The target is the tRNA(fMet)-specific endonuclease VapC from Candidatus Venteria ishoeyi.

Target sequence: MKYMLDTNTCIYLMKGKPACVREKMLSLHGQEFFLSSIVISELWFGVFKSQQVDKNILILKCFIEPFTELTYGDAANQVYGNIRAKLQKMGTPIGSLDMLIAAHALAESACLVSNNTKEFSRVEGLVLENWIV

Starting nanobody, numbered sequentially rather than by an antibody scheme: QVQLVESGGGLVRPGGSLRLSCAASGSISLFPFTGWYRQAPGKQRELVARIRSSGSTDYADSVKGRFTISRDNAKNAVYLQMNSLKPEDTAVYYCNAEWYGYDEEDYWGQGTQVTVSS

Predicted starting complex, target first:
């Protein structure tokens, strides 16, 4: 299965808390794990906002290295337009960055890993898993 | 959690070769660093070889040119090919996986004995 991680899931993995998130990911042998360029940008924001920038640069580079980065491209652009129009018609908006991440996961046919299931469940056709138990 | 199990140790004559294997119970490909350390009797544990998730490698000076580390993500395993073995390479060899996060957690195997003697 192809997994795409949202920003908060990455933060949980880097903190090791809650432990069930890292335990779940490490138990998934032979699966593919992807990071959207959108998520990577958000993680870099977290580094430069932090109290220990130099240390956190090193941590983030090491964290990202085992994953495959997926660039937000034209396929995701088209999916974004479609889901935003649908959500607007239904009067059920989601956060702007979450919408980009959802569109990217859909365009890549990936399972999105997130604990924000209330918002992401509004996106038609999005395969969603929550690793927090 | 993740368990590391070493194999391939044994007794070998000087100049011989051995291949160490480390099998992981969890997904070893997600660790930024995996590698091998060794500890001879009465000495401190020392780095032998380390491989990054990117594939780049780092070796102790005493083993450069003789030892080769590799990783097979499909088999979830790390290997150490040891050539031109010397009596000084006699030690317990430990597999290690390093998680680089805010908590900096390490995983260690139980070790496998390598003895190089005539």
């Amino acid at each position: 299965m192809k997994y795409m991680l949202d920003t908060n899931t990455c933060i949980y993995l880097m903190k090791g808390k809650p432990a069930c998130v890292r335990e779940k990911m490490l138990s998934l042998h032979g699966q593919e794990f992807f990071l959207s360029s959108i998520v990577i940008s958000e993680l870099w924001f977290g580094v430069f906002k932090s109290q220990q920038v130099d240390k956190n640069i090193l941590i983030l580079k090491c964290f990202i290295e085992p994953f495959t980065e997926l660039t937000y491209g034209d396929a995701a652009n088209q999916v974004y337009g479609n889901i935003r129009a649908k959500l607007q018609k239904m009067g059920t908006p989601i956060g702007s960055l979450d919408m980009l991440i959802a569109a990217h996961a859909l365009a890549e046919s990936a399972c999105l890993v997130s604990n924000n299931t209330k918002e992401f469940s509004r996106v038609e056709g999005l395969v969603l898993e929550n690793w927090i138990v | 959690q993740v368990q590391l199990v070493e194999s391939g140790g044994g007794l070998v004559r000087p100049g011989g070769s051995l291949r160490l294997s480390c099998a992981a119970s969890g997904s070893i490909s997600l660790f930024p660093f995996t590698g091998w350390y060794r500890q001879a009797p009465g000495k401190q544990r020392e780095l032998v070889a380390r491989i990054r998730s990117s594939g780049s490698t780092d070796y102790a000076d005493s083993v450069k040119g003789r030892f080769t580390i590799s990783r097979d993500n499909a088999k979830n395993a790390v290997y150490l090919q040891m050539n031109s073995l010397k009596p000084e390479d006699t030690a317990v060899y430990y597999c290690n996986a390093e998680w680089y996060g805010y908590d900096e957690e390490d995983y260690w195997g139980q070790g496998t004995q390598v003895t190089v003697s005539s």

Every structure here, and every gain, loss or lack of change in binding, is computed rather than measured.

## Trial 1: P32L + E105Y

P32L + E105Y is predicted to boost binding over the starting design and becomes the current lead. In CDR1, L32 keeps the proline's contact with target C62 and also reaches target E65. In CDR3, Y105 lies against target R22, replacing the glutamate's salt bridge, and binder D103 loses its bridge to R22 too. Binder W99 leaves target F63, while it and Y107 gain contact with target L26. Added packing may outweigh the lost charge pairs, but neither mutation can be credited alone.

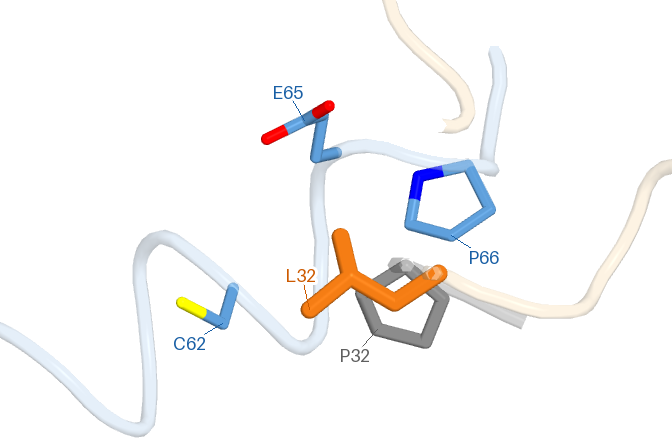
P32L beside target C62, E65 and P66, with the old side chain in gray, the new one in orange and target residues in blue. The close-ups each come from a single predicted structure, whose polar contacts are dashed; the description keeps to bonds found in a majority of the models.

## Trial 2: L32P + R52K

L32P + R52K is predicted to diminish binding sharply. In the current lead, L32 touches target C62 and E65, while R52 in CDR2 forms a salt bridge with E65. The variant cannot be placed reliably on the target, so its contacts are unknown. Lysine keeps the charge and proline was present at the start, yet even these mild-looking mutations are poorly tolerated together.

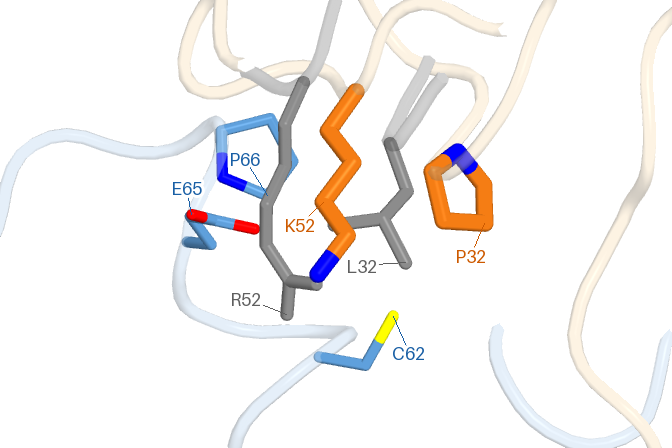
L32P + R52K with target C62, E65 and P66.

## Trial 3: W99E

W99E is predicted to diminish binding greatly. This CDR3 tryptophan rests against target L13, R22, M25 and L26, a largely hydrophobic patch. Glutamate could in principle pair with R22, but no dependable bound arrangement emerges. Putting a charge among those nonpolar side chains is probably costly.

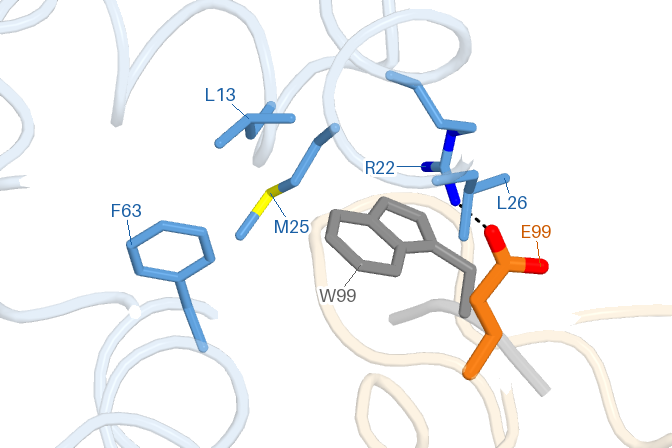
W99E among target L13, R22, M25, L26 and F63.

## Trial 4: Y107P

At the end of CDR3, Y107P is predicted to diminish binding severely. The tyrosine leans on target L26, and with proline the nanobody's placement becomes uncertain. Proline removes both the aromatic ring and a backbone hydrogen-bond donor, so lost packing or a distorted loop could be responsible.

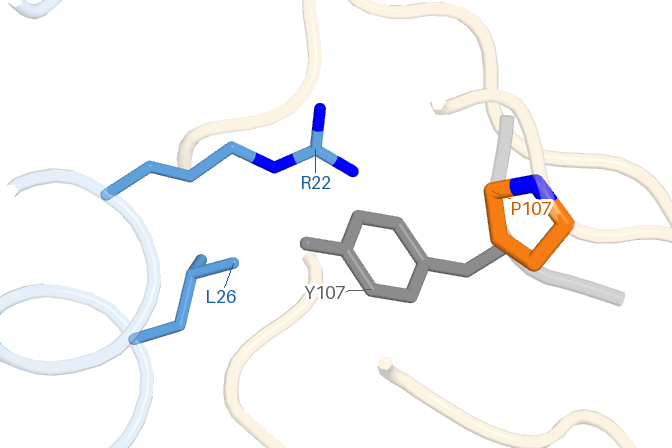
Y107P near target R22 and L26.

## Trial 5: Y100S + G101E

Together, Y100S + G101E are predicted to diminish binding by a wide margin. Binder Y100 sits against target I59 and C62, while G101 only grazes target M14 and I59. The variant yields no trustworthy complex. Serine gives up aromatic surface and glutamate adds bulk and charge beside hydrophobic residues, so either could do the damage.

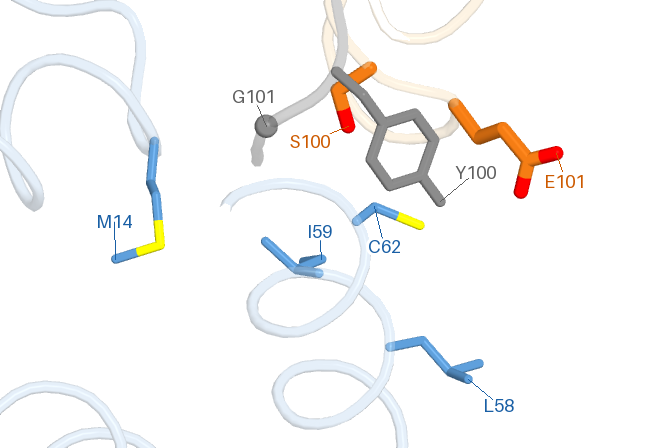
Y100S + G101E with target M14, L58, I59 and C62.

## Trial 6: W99Q + G101M

W99Q + G101M is predicted to diminish binding strongly, and the trial 1 design remains the current lead. Polar glutamine replaces the ring facing target L13, R22, M25 and L26, while methionine adds a long side chain near target M14 and I59. The model is too uncertain to show new contacts. Lost hydrophobic packing and crowding are both plausible causes.

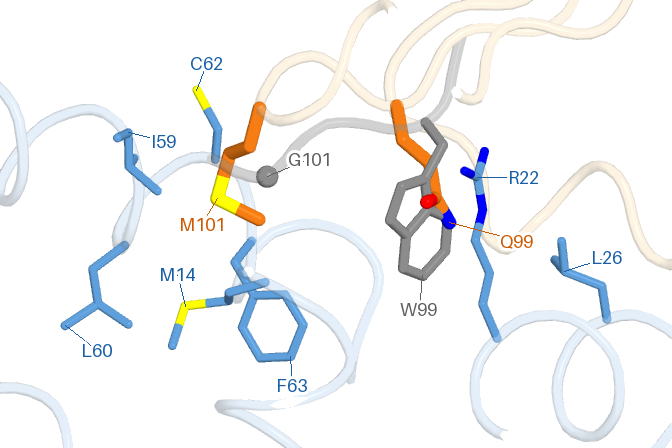
W99Q + G101M with target residues including M14, R22, L26, I59 and F63.

## Trial 7: W99F

W99F is predicted to boost binding and is carried forward. Phenylalanine meets the same target residues as tryptophan: L13, R22, M25 and L26. The contacts therefore do not explain the gain, though the smaller ring may fit more comfortably. Read beside the glutamate and glutamine variants, this suggests that the patch prefers a nonpolar ring.

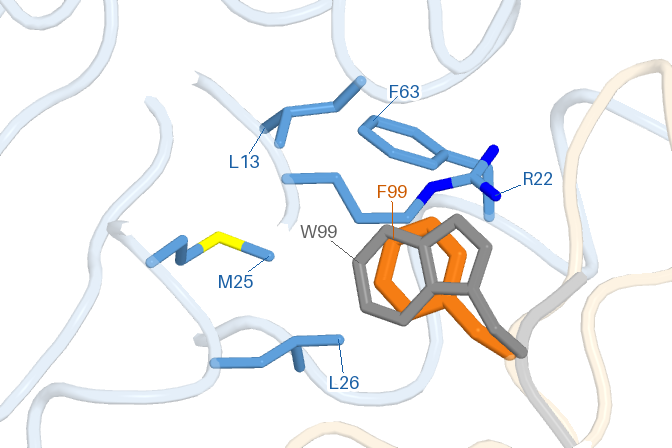
W99F among target L13, R22, M25, L26 and F63.

## Trial 8: G26M + G101E

Replacing two binder glycines, G26M + G101E is predicted to diminish binding steeply. G26 in CDR1 only brushes target L26 and H29, as G101 does target M14 and I59, and the variant has no reliable docked position. Glycine may matter for its small size or backbone freedom. Each variant replacing G101 has fared badly, but always alongside another mutation.

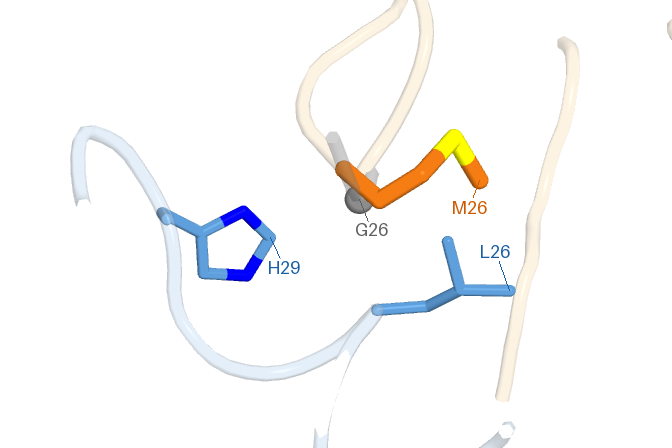
G26M near target L26 and H29.

## Trial 9: I28L + D106H

I28L + D106H is predicted to boost binding, and both mutations join the current lead. Neither binder position, 28 in CDR1 or 106 in CDR3, holds a consistent target contact before or after. Binder F99 loses its contact with target L26, which offers no obvious explanation. An indirect effect through loop shape or charge is possible.

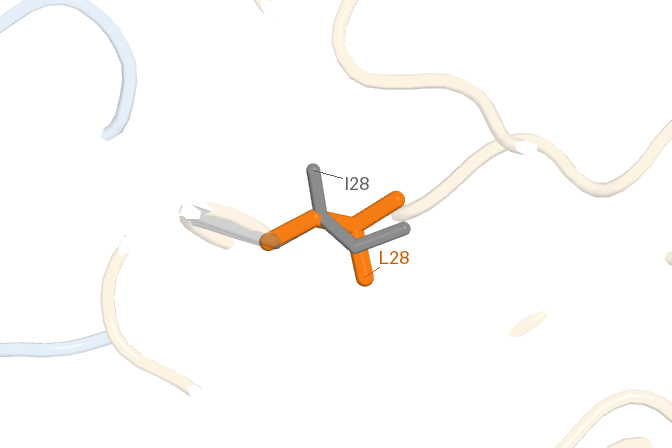
I28L, with no target residue close enough to be drawn.

## Trial 10: L30Y + Y102W

L30Y + Y102W leaves predicted binding about the same and is not kept. In CDR1, Y30 retains the leucine's contacts with target M25, F33 and F67, trades L26 for P66, and hydrogen-bonds to the F33 backbone. In CDR3, W102 preserves the backbone hydrogen bond to target M14 and the packing against M14, K15 and I59, adding a hydrogen bond to N56. Binder F99 regains target L26. The new hydrogen bonds bring no net benefit, perhaps because they replace bonds to water.

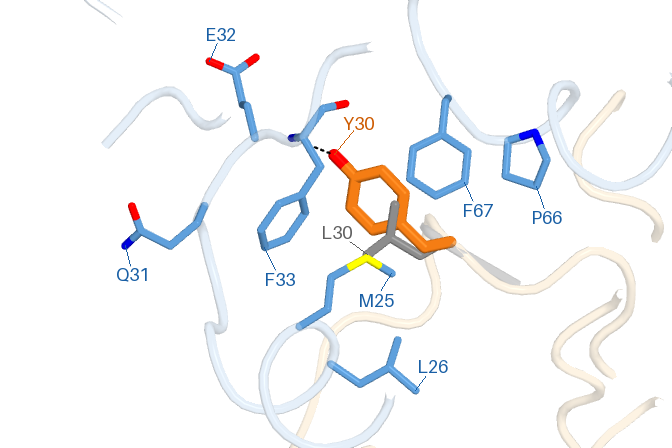
L30Y with target residues including M25, L26, F33, P66 and F67.

## Trial 11: S27F + S53G

S27F + S53G is predicted to diminish binding greatly. In CDR1, F27 keeps the serine's backbone hydrogen bond to target L26 and its contact with H29, and extends to target Q31 and F33. In CDR2, G53 gives up a hydrogen bond to target E65 and packing against P66, and neighboring binder S54 loses its backbone hydrogen bond to E65. A loosened hold on E65 is a likely cause, although the phenylalanine may also contribute.

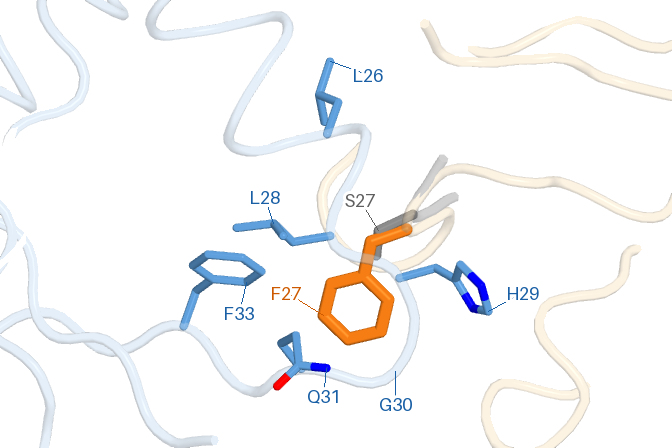
S27F with target residues including L26, H29, Q31 and F33.

## Trial 12: R52K + F99L

The pair R52K + F99L is predicted to diminish binding sharply. K52 preserves the packing and salt bridge with target E65. L99 keeps target R22 and picks up L26, but loses L13 and M25. Elsewhere, binder S54 takes over from S53 in hydrogen-bonding to E65, binder Y100 gains target F63, binder L30 leaves target F67, and binder Y107 loses a hydrogen bond to R22.

Leucine may fill the hydrophobic patch less well than a flat ring. However, both variants containing R52K have fared very poorly, so lysine remains a suspect.

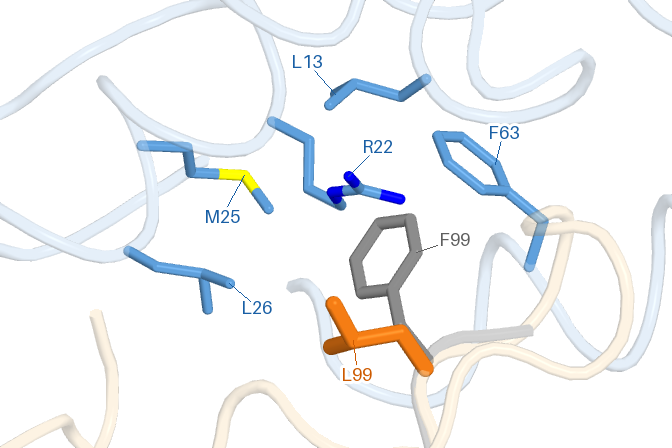
F99L among target L13, R22, M25, L26 and F63.

## Trial 13: T57I

With T57I, predicted binding is essentially unchanged, and the current lead stays. Neither threonine nor isoleucine at this CDR2 position maintains contact with the target, so the added hydrophobic surface appears to have no partner.

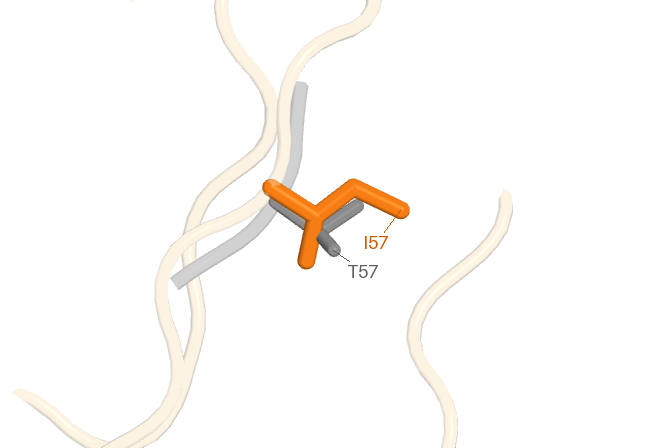
T57I, with no target residue near enough to show.

## Trial 14: L28I

The reversion L28I is predicted to make little difference to binding, so the binder keeps L28. Neither side chain engages the target steadily, although binder F99 recovers target L26. This trial helps separate the mutations of trial 9: since undoing I28L costs little, D106H probably supplied that gain.

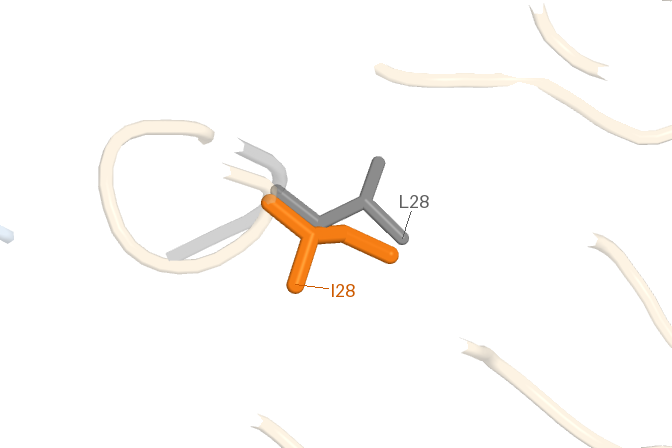
L28I, with no target residue within drawing range.

## Trial 15: Y105W

Y105W is predicted to neither boost nor diminish binding appreciably, and is set aside. Tryptophan lies against target R22 as tyrosine does, and binder F99 again picks up target L26. Aromatic faces often pair well with arginine, and the smaller ring seems sufficient here.

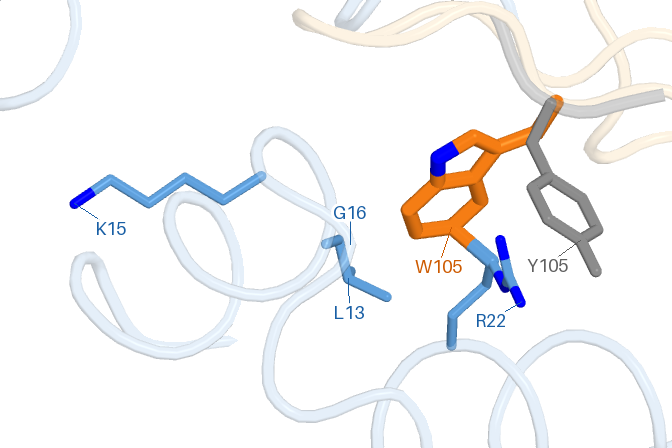
Y105W beside target L13, K15, G16 and R22.

## Trial 16: S27L + L30K

In CDR1, S27L + L30K is predicted to diminish binding and is not adopted. L27 retains the backbone hydrogen bond to target L26, while its packing shifts from target H29 to L26 and F33. K30 keeps target F33 and F67 and adds packing and a hydrogen bond to the backbone at P66, but loses M25 and L26. A charged side chain may suit this nonpolar surface less well than leucine, though its effect is not isolated.

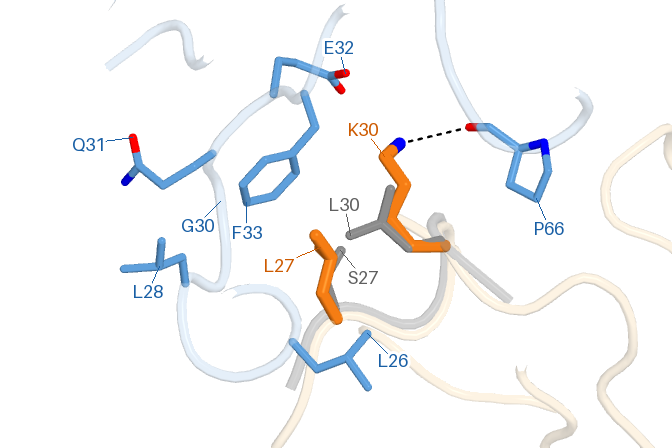
S27L + L30K with target residues including L26, Q31, F33 and P66.

## Trial 17: E104V

E104V is predicted to boost binding and enters the current lead. Neither glutamate nor valine at this CDR3 position makes a lasting target contact, so the contacts give no explanation. Like D106H, it removes a negative charge from the loop, which may alter its conformation or electrostatics.

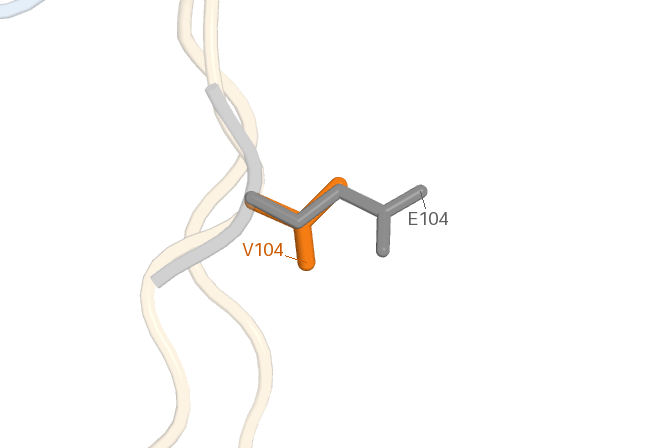
E104V, with no target residue close enough to appear.

## The final design

The best design carries P32L + E105Y, W99F, I28L + D106H and E104V. Together, these mutations are predicted to boost binding greatly over the start, and the interface is modelled with confidence.

Final sequence: QVQLVESGGGLVRPGGSLRLSCAASGSLSLFLFTGWYRQAPGKQRELVARIRSSGSTDYADSVKGRFTISRDNAKNAVYLQMNSLKPEDTAVYYCNAEFYGYDVYHYWGQGTQVTVSS

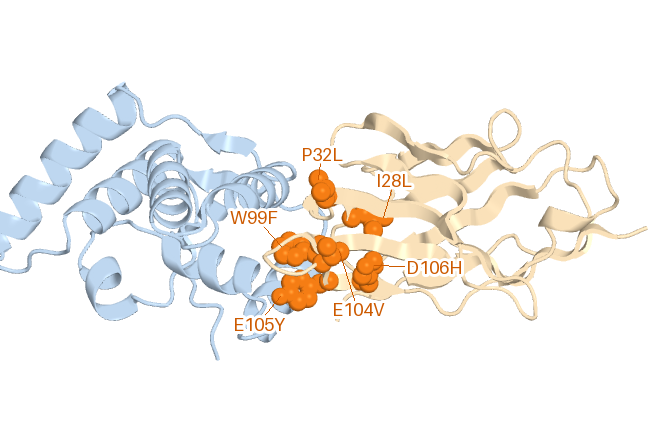
The whole final complex, with the target in pale blue, the binder in pale orange and side chains that differ from the start as orange spheres.

## What this target wants

The predictions favor hydrophobic and aromatic packing across the target's helices and adjoining loops. At binder position 99, phenylalanine is the best residue tried, finally meeting target L13, R22, M25 and F63. Tyrosines surround it: Y100 rests on target C62, and Y102 on target M14, K15 and I59, with a backbone hydrogen bond to M14. Binder Y105 covers target R22, where tryptophan does about as well, and Y107 touches target L26 while hydrogen-bonding to R22 and E23.

In CDR1, the favored design uses leucines, with L30 against target M25, L26, F33 and F67, and L32 against target C62, E65 and P66. Polar anchors complete the interface: binder S27 bonds through its backbone to target L26, while binder R52 and S53 hold target E65 with a salt bridge and a hydrogen bond. The predictions also favor replacing the acidic residue at binder position 104, and probably 106, although neither steadily touches the target.

They argue most directly against glutamate at binder position 99 and proline at 107. Replacing G26 or G101, shrinking Y100 or S53, enlarging S27, restoring P32, using leucine or glutamine at 99, and placing lysine at 30 or 52 also look unfavorable for the binder, but those cautions rest on paired mutations.